# Side-chain substitutions in an antibody Fv directed at a Pectinatus excisionase

The target was an excisionase family DNA binding protein from Pectinatus, or possibly one domain of it: MILLNSKEVSEQIFRGAVSYQTILRLAHSGKIPYIKVGRKMFFTADTIENYLKKQLSNTTIAKNESEPNSIIPGIRKIC

The starting antibody Fv: VH: QVQLQQSGPELVKPGASVKISCKASGYTLRDYFHSWVKQRPGEGPEWIGRILPYFDTTSSTGKFKDKATLTADKSSNTAYIHLSSLTSEDSAVYFCARATSSEGMDYWGQGTTLTVSS VL: DIQMTQSPASLSASVGEAVTITCRLSENDDDYVAWYQQKQGKSPQLLVYRDSDLAEGVPSRFSGSGSGTQFSLKINSLQPEDFGTYYCQHSDAKTSTFGGGTKLEIK

This is the structural model for those sequences.
């Protein structure tokens, strides 16, 4: 199974649009599930995909935020 | 029984393009990074780039940014490298390999020999 | 901009001897090093990943070690089948780089 560290998630899934520090904060706050191996946090592609799907439903037009500036490249490729 | 089967040798003229395939069996292609590696005769391997088909994201060295395009077809479980504007410097064996960041490149294709000659 | 230097470039040793191959990075970071063996005319084969973990099926006479900027592959009790060329590989989140290689000849 593929285990990605926070830098890989930032670069290989978000193409740098979300920093690895932001990924770590989301993990520490419980927003993104992670796997600990020793002291290091790892993520799976499934876990990140599920987080992205949840964010799309939570930040929909119904919240009426005029422009969320976080563009997440991976979601556009899923369609 | 993990295997990577690459397409056969290519003999092409300068200026042409070529597409090399790497068909995965024994695992689901979308779940792994796949790297491409160039090796000229008598030289060491040179990493071109990688693709994560799950998100269709790629990365490569600057040297190959305009030379190589990495794609994957998840339905056929096949990764591809497209090489454009070929010159004699592109003559090499090209390998595909399955990888994770933490496991290295654990399975390799057999290599595809590309010969660019006028 | 991490540069990687592999040494020695070539090495000759007898069956039963131990050898060490070294890979040095220009900067200390938290990324992984892997080691490969390549026989003439064949694909590289993974020996060591994550600095020190042996790949499946690799004999225990191979070991990887190192941290920071210096990493090593050790082969204890060389066997005739161990001749070939060895490469280290450094990977970060964006790119990967192979070392220049070490050609191992068995006397």

Residues are numbered sequentially along each chain. All structures and outcomes here came from computation, and none was confirmed by experiment.

The site included a helical stretch of the target bearing Lys7, Glu8, Glu11, Gln12 and Ile13, and another bearing Ala45, Asp46 and Glu49. Heavy-chain CDR-H2 reached both, while light-chain CDR-L3 lay against the first. The starting Fv served as the initial lead.

## Heavy-chain Leu31, Tyr33 and Lys52

With heavy-chain leucine in place of Asp31, tyrosine in place of Phe33 and lysine in place of Leu52, the complex was predicted to form less readily. In CDR-H1, Phe33 had rested against target Leu4 and Gln12; Asp31 and CDR-H2 Leu52 had only grazed target Ile2. The design could not be placed reliably, so its contacts were unknown. An added hydroxyl and positive charge may have suited these partly nonpolar surroundings poorly.

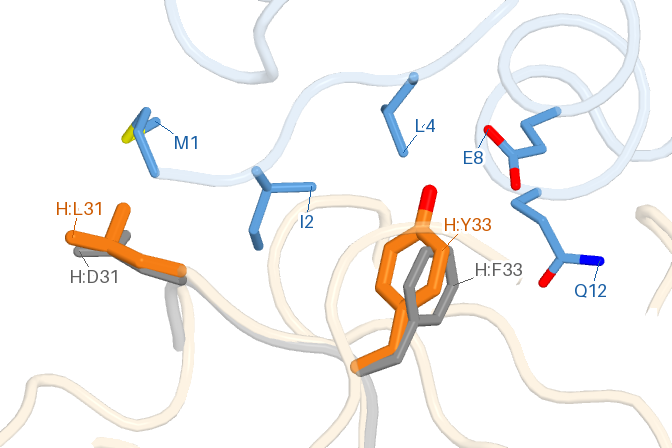
Heavy-chain tyrosine in place of Phe33 and leucine in place of Asp31, overlaid on the earlier pose near target Ile2, Leu4 and Gln12, with old side chains gray, new ones orange and target residues blue. In every panel, a dashed line is a polar contact in that particular model; some don't hold up in repeat predictions, and the text doesn't count them.

## Light-chain Pro93 and Thr94

Light-chain proline in place of Ala93 and threonine in place of Lys94 weakened predicted binding. In CDR-L3, Ala93 had nestled against target Lys7, Glu8 and Glu11, with a backbone hydrogen bond to Gln12, and Lys94 had lain along Glu11. No dependable pose emerged. Proline constrains the backbone and lacks an amide hydrogen, so it may have disturbed this fit, while threonine removed a charge complementary to Glu11.

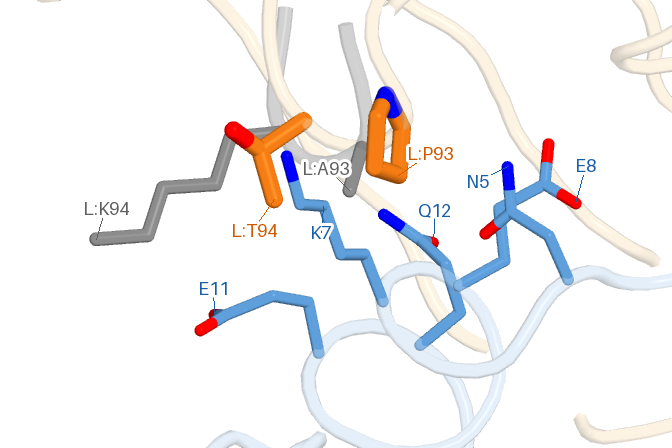
Light-chain proline in place of Ala93 and threonine in place of Lys94, with target Lys7, Glu8, Glu11 and Gln12.

## Heavy-chain Lys54 and light-chain Glu30

Versus the current lead, the design with lysine in place of heavy-chain Tyr54 and glutamate in place of light-chain Asp30 was predicted to be the stronger binder. Tyr54 had hydrogen-bonded to target Asp46 and Glu49; lysine formed salt bridges with both and still leaned on Ala45. In CDR-L1, Asp30's salt bridge to target Lys40 gave way to a faint contact between Glu30 and target Lys7. Charge pairing at the acidic helix was the likelier source of the gain, although untested alone. Both substitutions were carried forward.

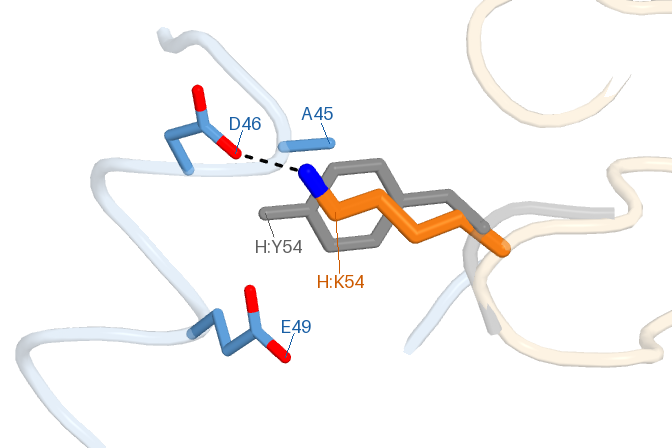
Lysine in place of heavy-chain Tyr54, with target Ala45, Asp46 and Glu49.

## Heavy-chain Thr52 and light-chain Tyr29

For threonine in place of heavy-chain Leu52 and tyrosine in place of light-chain Asp29, predicted affinity fell far below that of the current lead. Leu52 had brushed target Ile2, Gln12 and Ile13, and Asp29 had formed a salt bridge with target Lys7. The new arrangement was uncertain, but neutral tyrosine could not supply that ion pair, a plausible part of the loss.

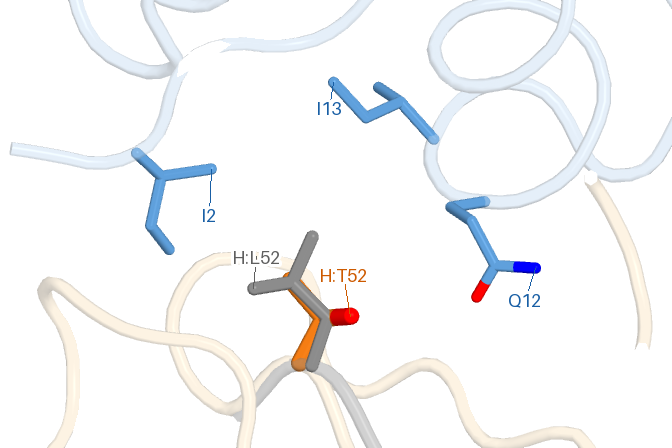
Threonine in place of heavy-chain Leu52, with target Ile2, Gln12 and Ile13.

## Heavy-chain Tyr54 and light-chain Asn94

With tyrosine in place of heavy-chain Lys54 and asparagine in place of light-chain Lys94, the modelled complex formed less readily. Its geometry was unresolved. Both lysines had faced target acids, Asp46 and Glu49 for the first and Glu11 for the second, so the decline was consistent with a preference for positive charge.

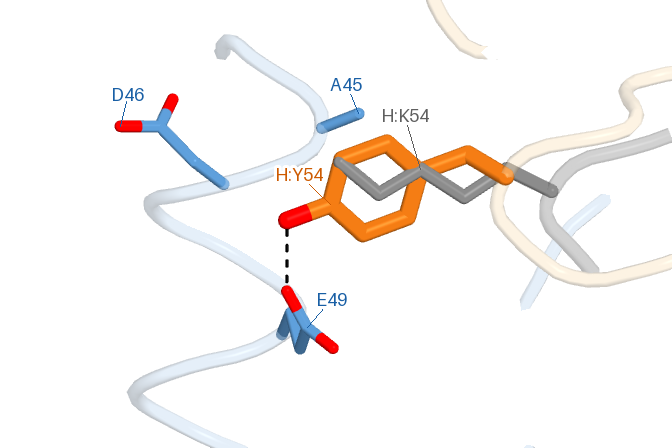
Tyrosine in place of heavy-chain Lys54, with target Ala45, Asp46 and Glu49.

## Heavy-chain Val55 and light-chain Gln30

Valine in place of heavy-chain Phe55 and glutamine in place of light-chain Glu30 greatly weakened predicted binding, leaving no trustworthy pose. Phe55 had covered target Ile13, Ala45 and Glu49, whereas Glu30 had scarcely reached target Lys7. Valine was probably too short to replace the ring, though the lost charge may also have mattered.

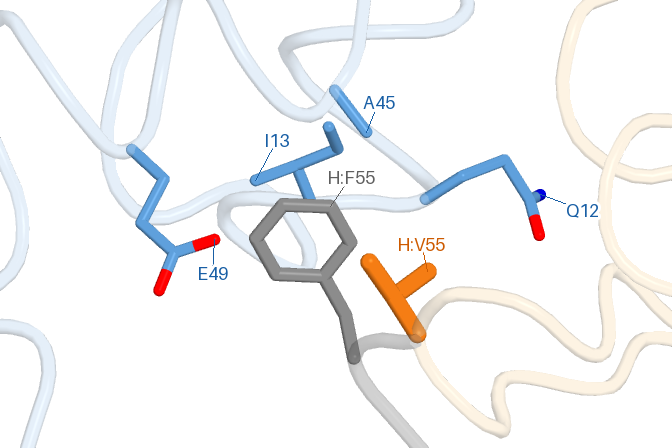
Valine in place of heavy-chain Phe55, with target Ile13, Ala45 and Glu49.

## Heavy-chain Asn31, His32 and Asn50

The design with heavy-chain asparagine in place of Asp31, histidine in place of Tyr32 and asparagine in place of Arg50 was expected to bind more weakly than the current lead. Histidine kept Tyr32's packing against target Ile2 but lost its hydrogen bond to the backbone of target Met1. Positions 31 and 50 remained marginal contacts. The missing bond may have outweighed a new contact between heavy-chain Phe55 and target Ile48.

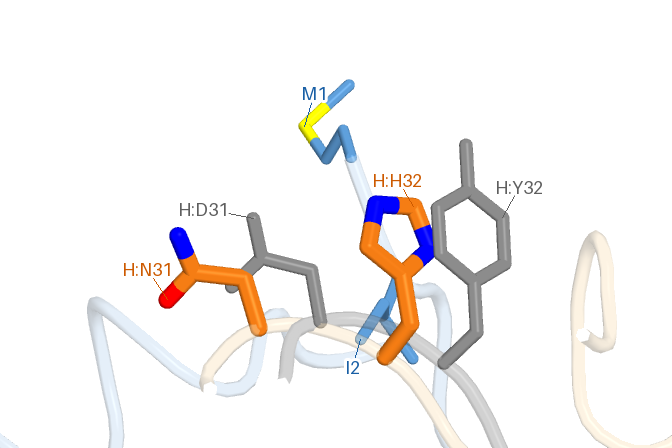
Heavy-chain histidine in place of Tyr32 and asparagine in place of Asp31, with target Met1 and Ile2.

## Heavy-chain Ile32 and Trp56

For heavy-chain isoleucine in place of Tyr32 and tryptophan in place of Asp56, computed affinity diminished, and the binding mode was unclear. Isoleucine had no polar group to offer the backbone of target Met1. Asp56 had hydrogen-bonded to target Arg15 through its backbone, which a bulky indole might have displaced.

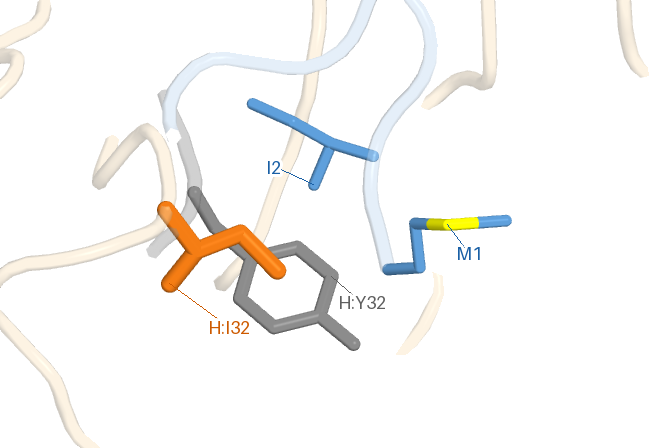
Isoleucine in place of heavy-chain Tyr32, with target Met1 and Ile2.

## Heavy-chain Ile32 and Gln59, light-chain Leu32

With heavy-chain isoleucine in place of Tyr32 and glutamine in place of Ser59, plus leucine in place of light-chain Tyr32, the complex was predicted to form far less readily. No reliable pose was found. The bond to target Met1 was again forfeited, but Ser59 had only skimmed target Gln12, and the light-chain tyrosine target Asn5, Lys40 and Phe42. These light contacts did not explain the steeper fall.

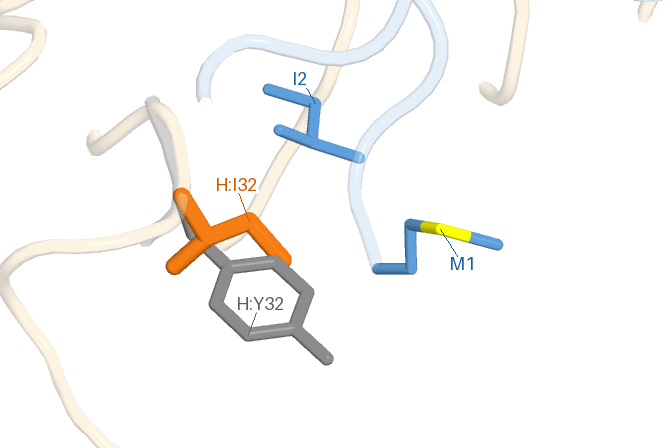
Isoleucine in place of heavy-chain Tyr32, beside target Met1 and Ile2.

## Heavy-chain Trp33 and Lys55

Heavy-chain tryptophan in place of Phe33 and lysine in place of Phe55 sharply weakened predicted binding, with no convincing placement. Tryptophan may have crowded target Ile2, Leu4 and Gln12, which Phe33 already touched. Lysine put a charge where a ring had covered target Ile13 and Ala45, probably a poor exchange despite nearby Glu49.

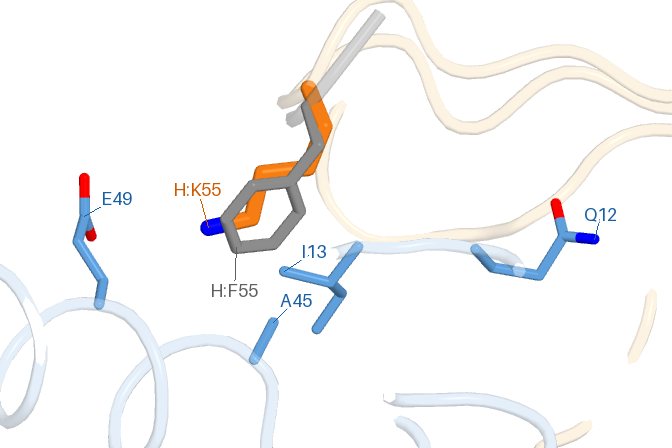
Lysine in place of heavy-chain Phe55, overlaid on the earlier pose with target Ile13, Ala45 and Glu49.

## Heavy-chain Ala33 and Asn59

Versus the current lead, the design with heavy-chain alanine in place of Phe33 and asparagine in place of Ser59 was predicted to be much the stronger binder. Alanine gave up the ring's packing and just reached target Ile2, while asparagine gained a hydrogen bond to the backbone of target Glu11. Heavy-chain Arg50 and Leu52 now pressed against target Gln12 as Thr57 lost its packing there, and Phe55 reached target Ile48. Removing the ring may have let its neighbors settle closer, but the new bond could equally have been responsible. This design became the current lead.

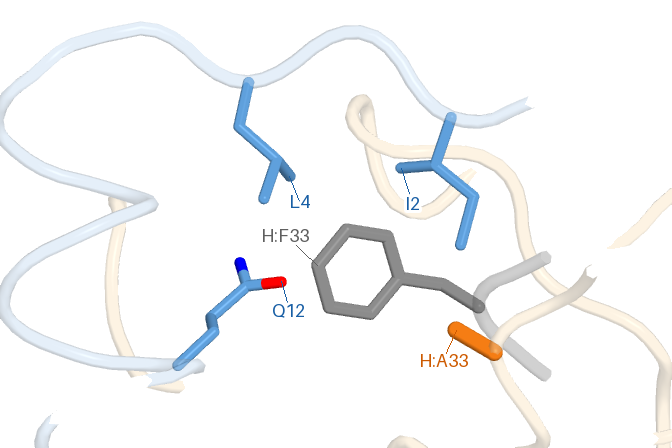
Alanine in place of heavy-chain Phe33, with target Ile2, Leu4 and Gln12.

## Heavy-chain Glu33 and Val52, light-chain Lys30

For heavy-chain glutamate in place of Ala33 and valine in place of Leu52, with lysine in place of light-chain Glu30, predicted affinity dropped steeply. With the pose undetermined, each was suspect: glutamate brought charge toward nonpolar target Ile2, valine shortened the reach to target Gln12, and lysine risked repelling target Lys7.

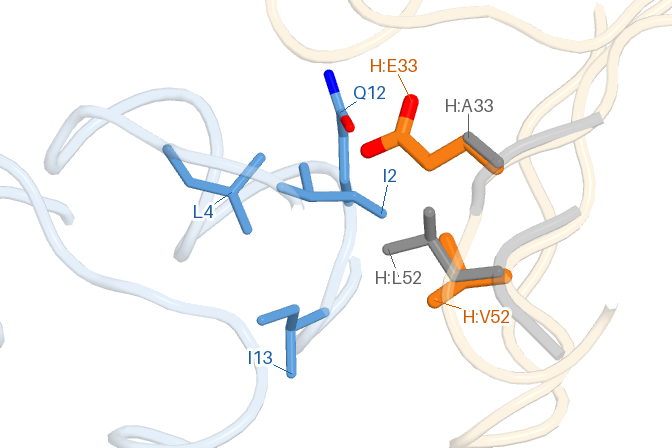
Heavy-chain valine in place of Leu52 and glutamate in place of Ala33, overlaid on the earlier pose with target Ile2, Leu4 and Gln12.

## Heavy-chain Phe52 and light-chain Asn94

With phenylalanine in place of heavy-chain Leu52 and asparagine in place of light-chain Lys94, the modelled complex formed much less readily and lacked a dependable geometry. A rigid ring may not have fitted where leucine met target Gln12, and asparagine again removed the positive charge beside target Glu11.

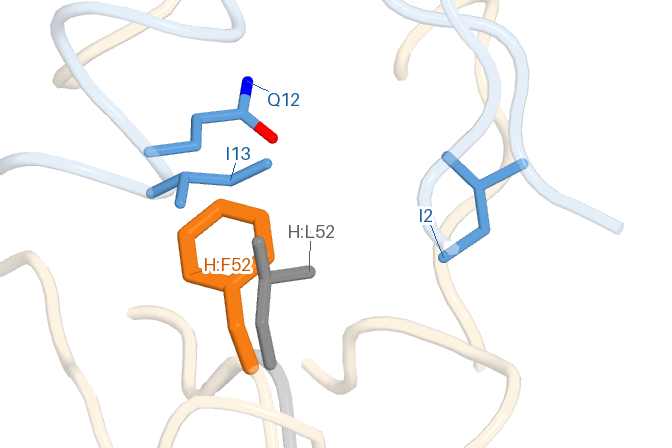
Phenylalanine in place of heavy-chain Leu52, overlaid on the earlier pose with target Ile2, Gln12 and Ile13.

## Heavy-chain Glu57 and Asn58

Heavy-chain glutamate in place of Thr57 and asparagine in place of Thr58 greatly weakened predicted binding. In CDR-H2, Thr57 had hydrogen-bonded to the backbone of target Gln12 and lain against Ile13 and Arg15; Thr58 had merely grazed Arg15. The new contacts could not be established, but glutamate is longer and lacks a hydroxyl donor, so it probably could not reproduce that bond.

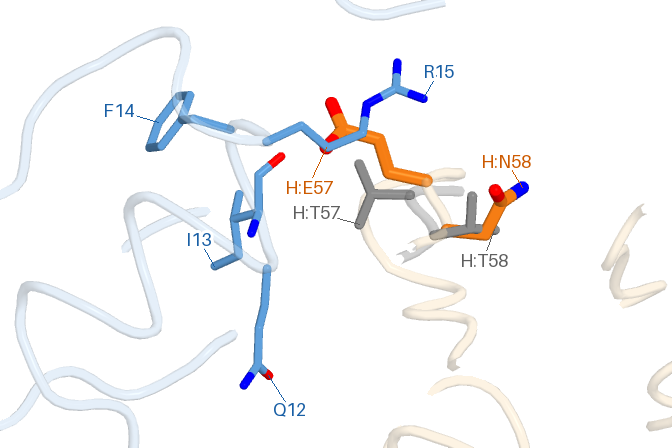
Heavy-chain glutamate in place of Thr57 and asparagine in place of Thr58, with target Gln12, Ile13 and Arg15.

## Heavy-chain Glu31 and His102, light-chain Arg94

The design with heavy-chain glutamate in place of Asp31 and histidine in place of Ser102, plus arginine in place of light-chain Lys94, was expected to bind more strongly than the current lead. In CDR-H3, serine had made no consistent contact, whereas the longer histidine hydrogen-bonded to target Glu8. Arginine preserved the positive charge and packing at target Glu11. Glu31 exchanged faint contacts with target Met1 and Ile2 for a potentially repulsive approach to Asp46. The histidine bond was a plausible but unisolated cause, and all three substitutions were kept.

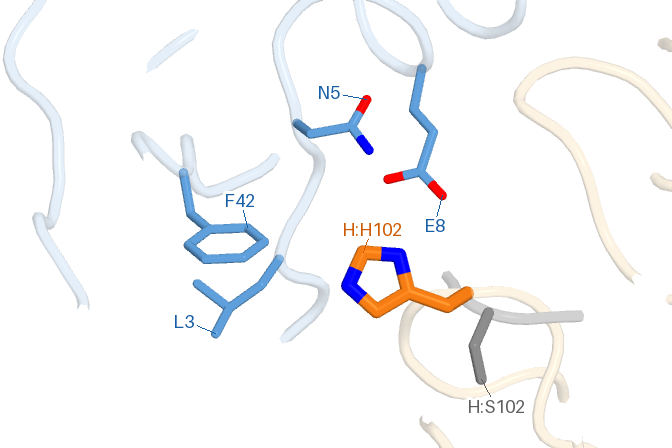
Histidine in place of heavy-chain Ser102, with target Leu3, Asn5, Glu8 and Phe42.

## Heavy-chain Phe52 and Tyr55, light-chain Met93

For heavy-chain phenylalanine in place of Leu52 and tyrosine in place of Phe55, with methionine in place of light-chain Ala93, predicted affinity fell far below that of the current lead. No credible pose resulted. All three added bulk at existing contacts, suggesting crowding: position 52 at target Gln12, position 55 among target Ile13, Ala45, Ile48, Glu49 and Leu52, and position 93 against the helix bearing target Glu8.

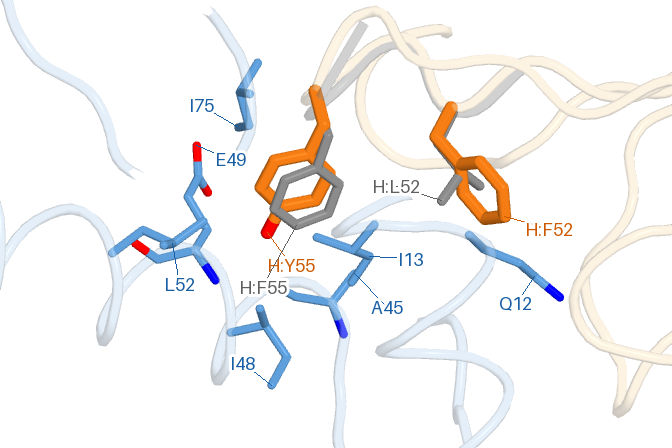
Heavy-chain tyrosine in place of Phe55 and phenylalanine in place of Leu52, overlaid on the earlier pose with target Gln12, Ile13, Ala45 and Ile48.

## The resulting Fv

The best design carried heavy-chain Glu31, Ala33, Lys54, Asn59 and His102, with light-chain Glu30 and Arg94. Its interface was modelled with confidence, and its predicted binding far surpassed that of the starting Fv.

Its sequence was: VH: QVQLQQSGPELVKPGASVKISCKASGYTLREYAHSWVKQRPGEGPEWIGRILPKFDTTNSTGKFKDKATLTADKSSNTAYIHLSSLTSEDSAVYFCARATSHEGMDYWGQGTTLTVSS VL: DIQMTQSPASLSASVGEAVTITCRLSENDEDYVAWYQQKQGKSPQLLVYRDSDLAEGVPSRFSGSGSGTQFSLKINSLQPEDFGTYYCQHSDARTSTFGGGTKLEIK

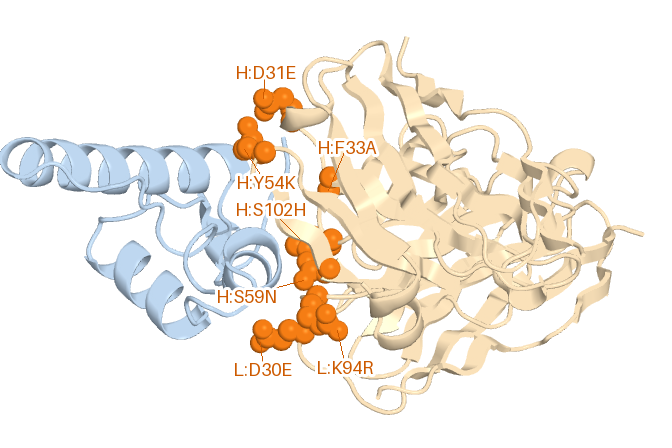
The whole final complex, with the target pale blue, the binder pale orange and side chains that differ from the start as orange spheres.

## What the predictions favored

Because substitutions always came in groups, preferences at single positions remained inferences. The predictions favored complementary charges: heavy-chain Lys54 at target Asp46 and Glu49, heavy-chain Arg30 also at Glu49, light-chain Asp29 at target Lys7, and light-chain lysine or arginine at position 94 beside target Glu11.

For packing, they favored heavy-chain Phe55 on the largely nonpolar patch around target Ile13, Ala45 and Ile48, heavy-chain Arg50 and Leu52 against target Gln12, and small residues at heavy-chain 33 and light-chain 93. Hydrogen bonds came from heavy-chain Thr57, Asn59 and Ser101 to the backbones of target Gln12, Glu11 and Leu3, respectively, and from heavy-chain His102 to target Glu8.

The predictions disfavored designs that replaced heavy-chain Tyr32, Leu52, Phe55 or Thr57, put a larger or charged side chain than phenylalanine at heavy-chain 33, enlarged light-chain Ala93, or neutralized the charges facing target Lys7, Glu11, Asp46 and Glu49.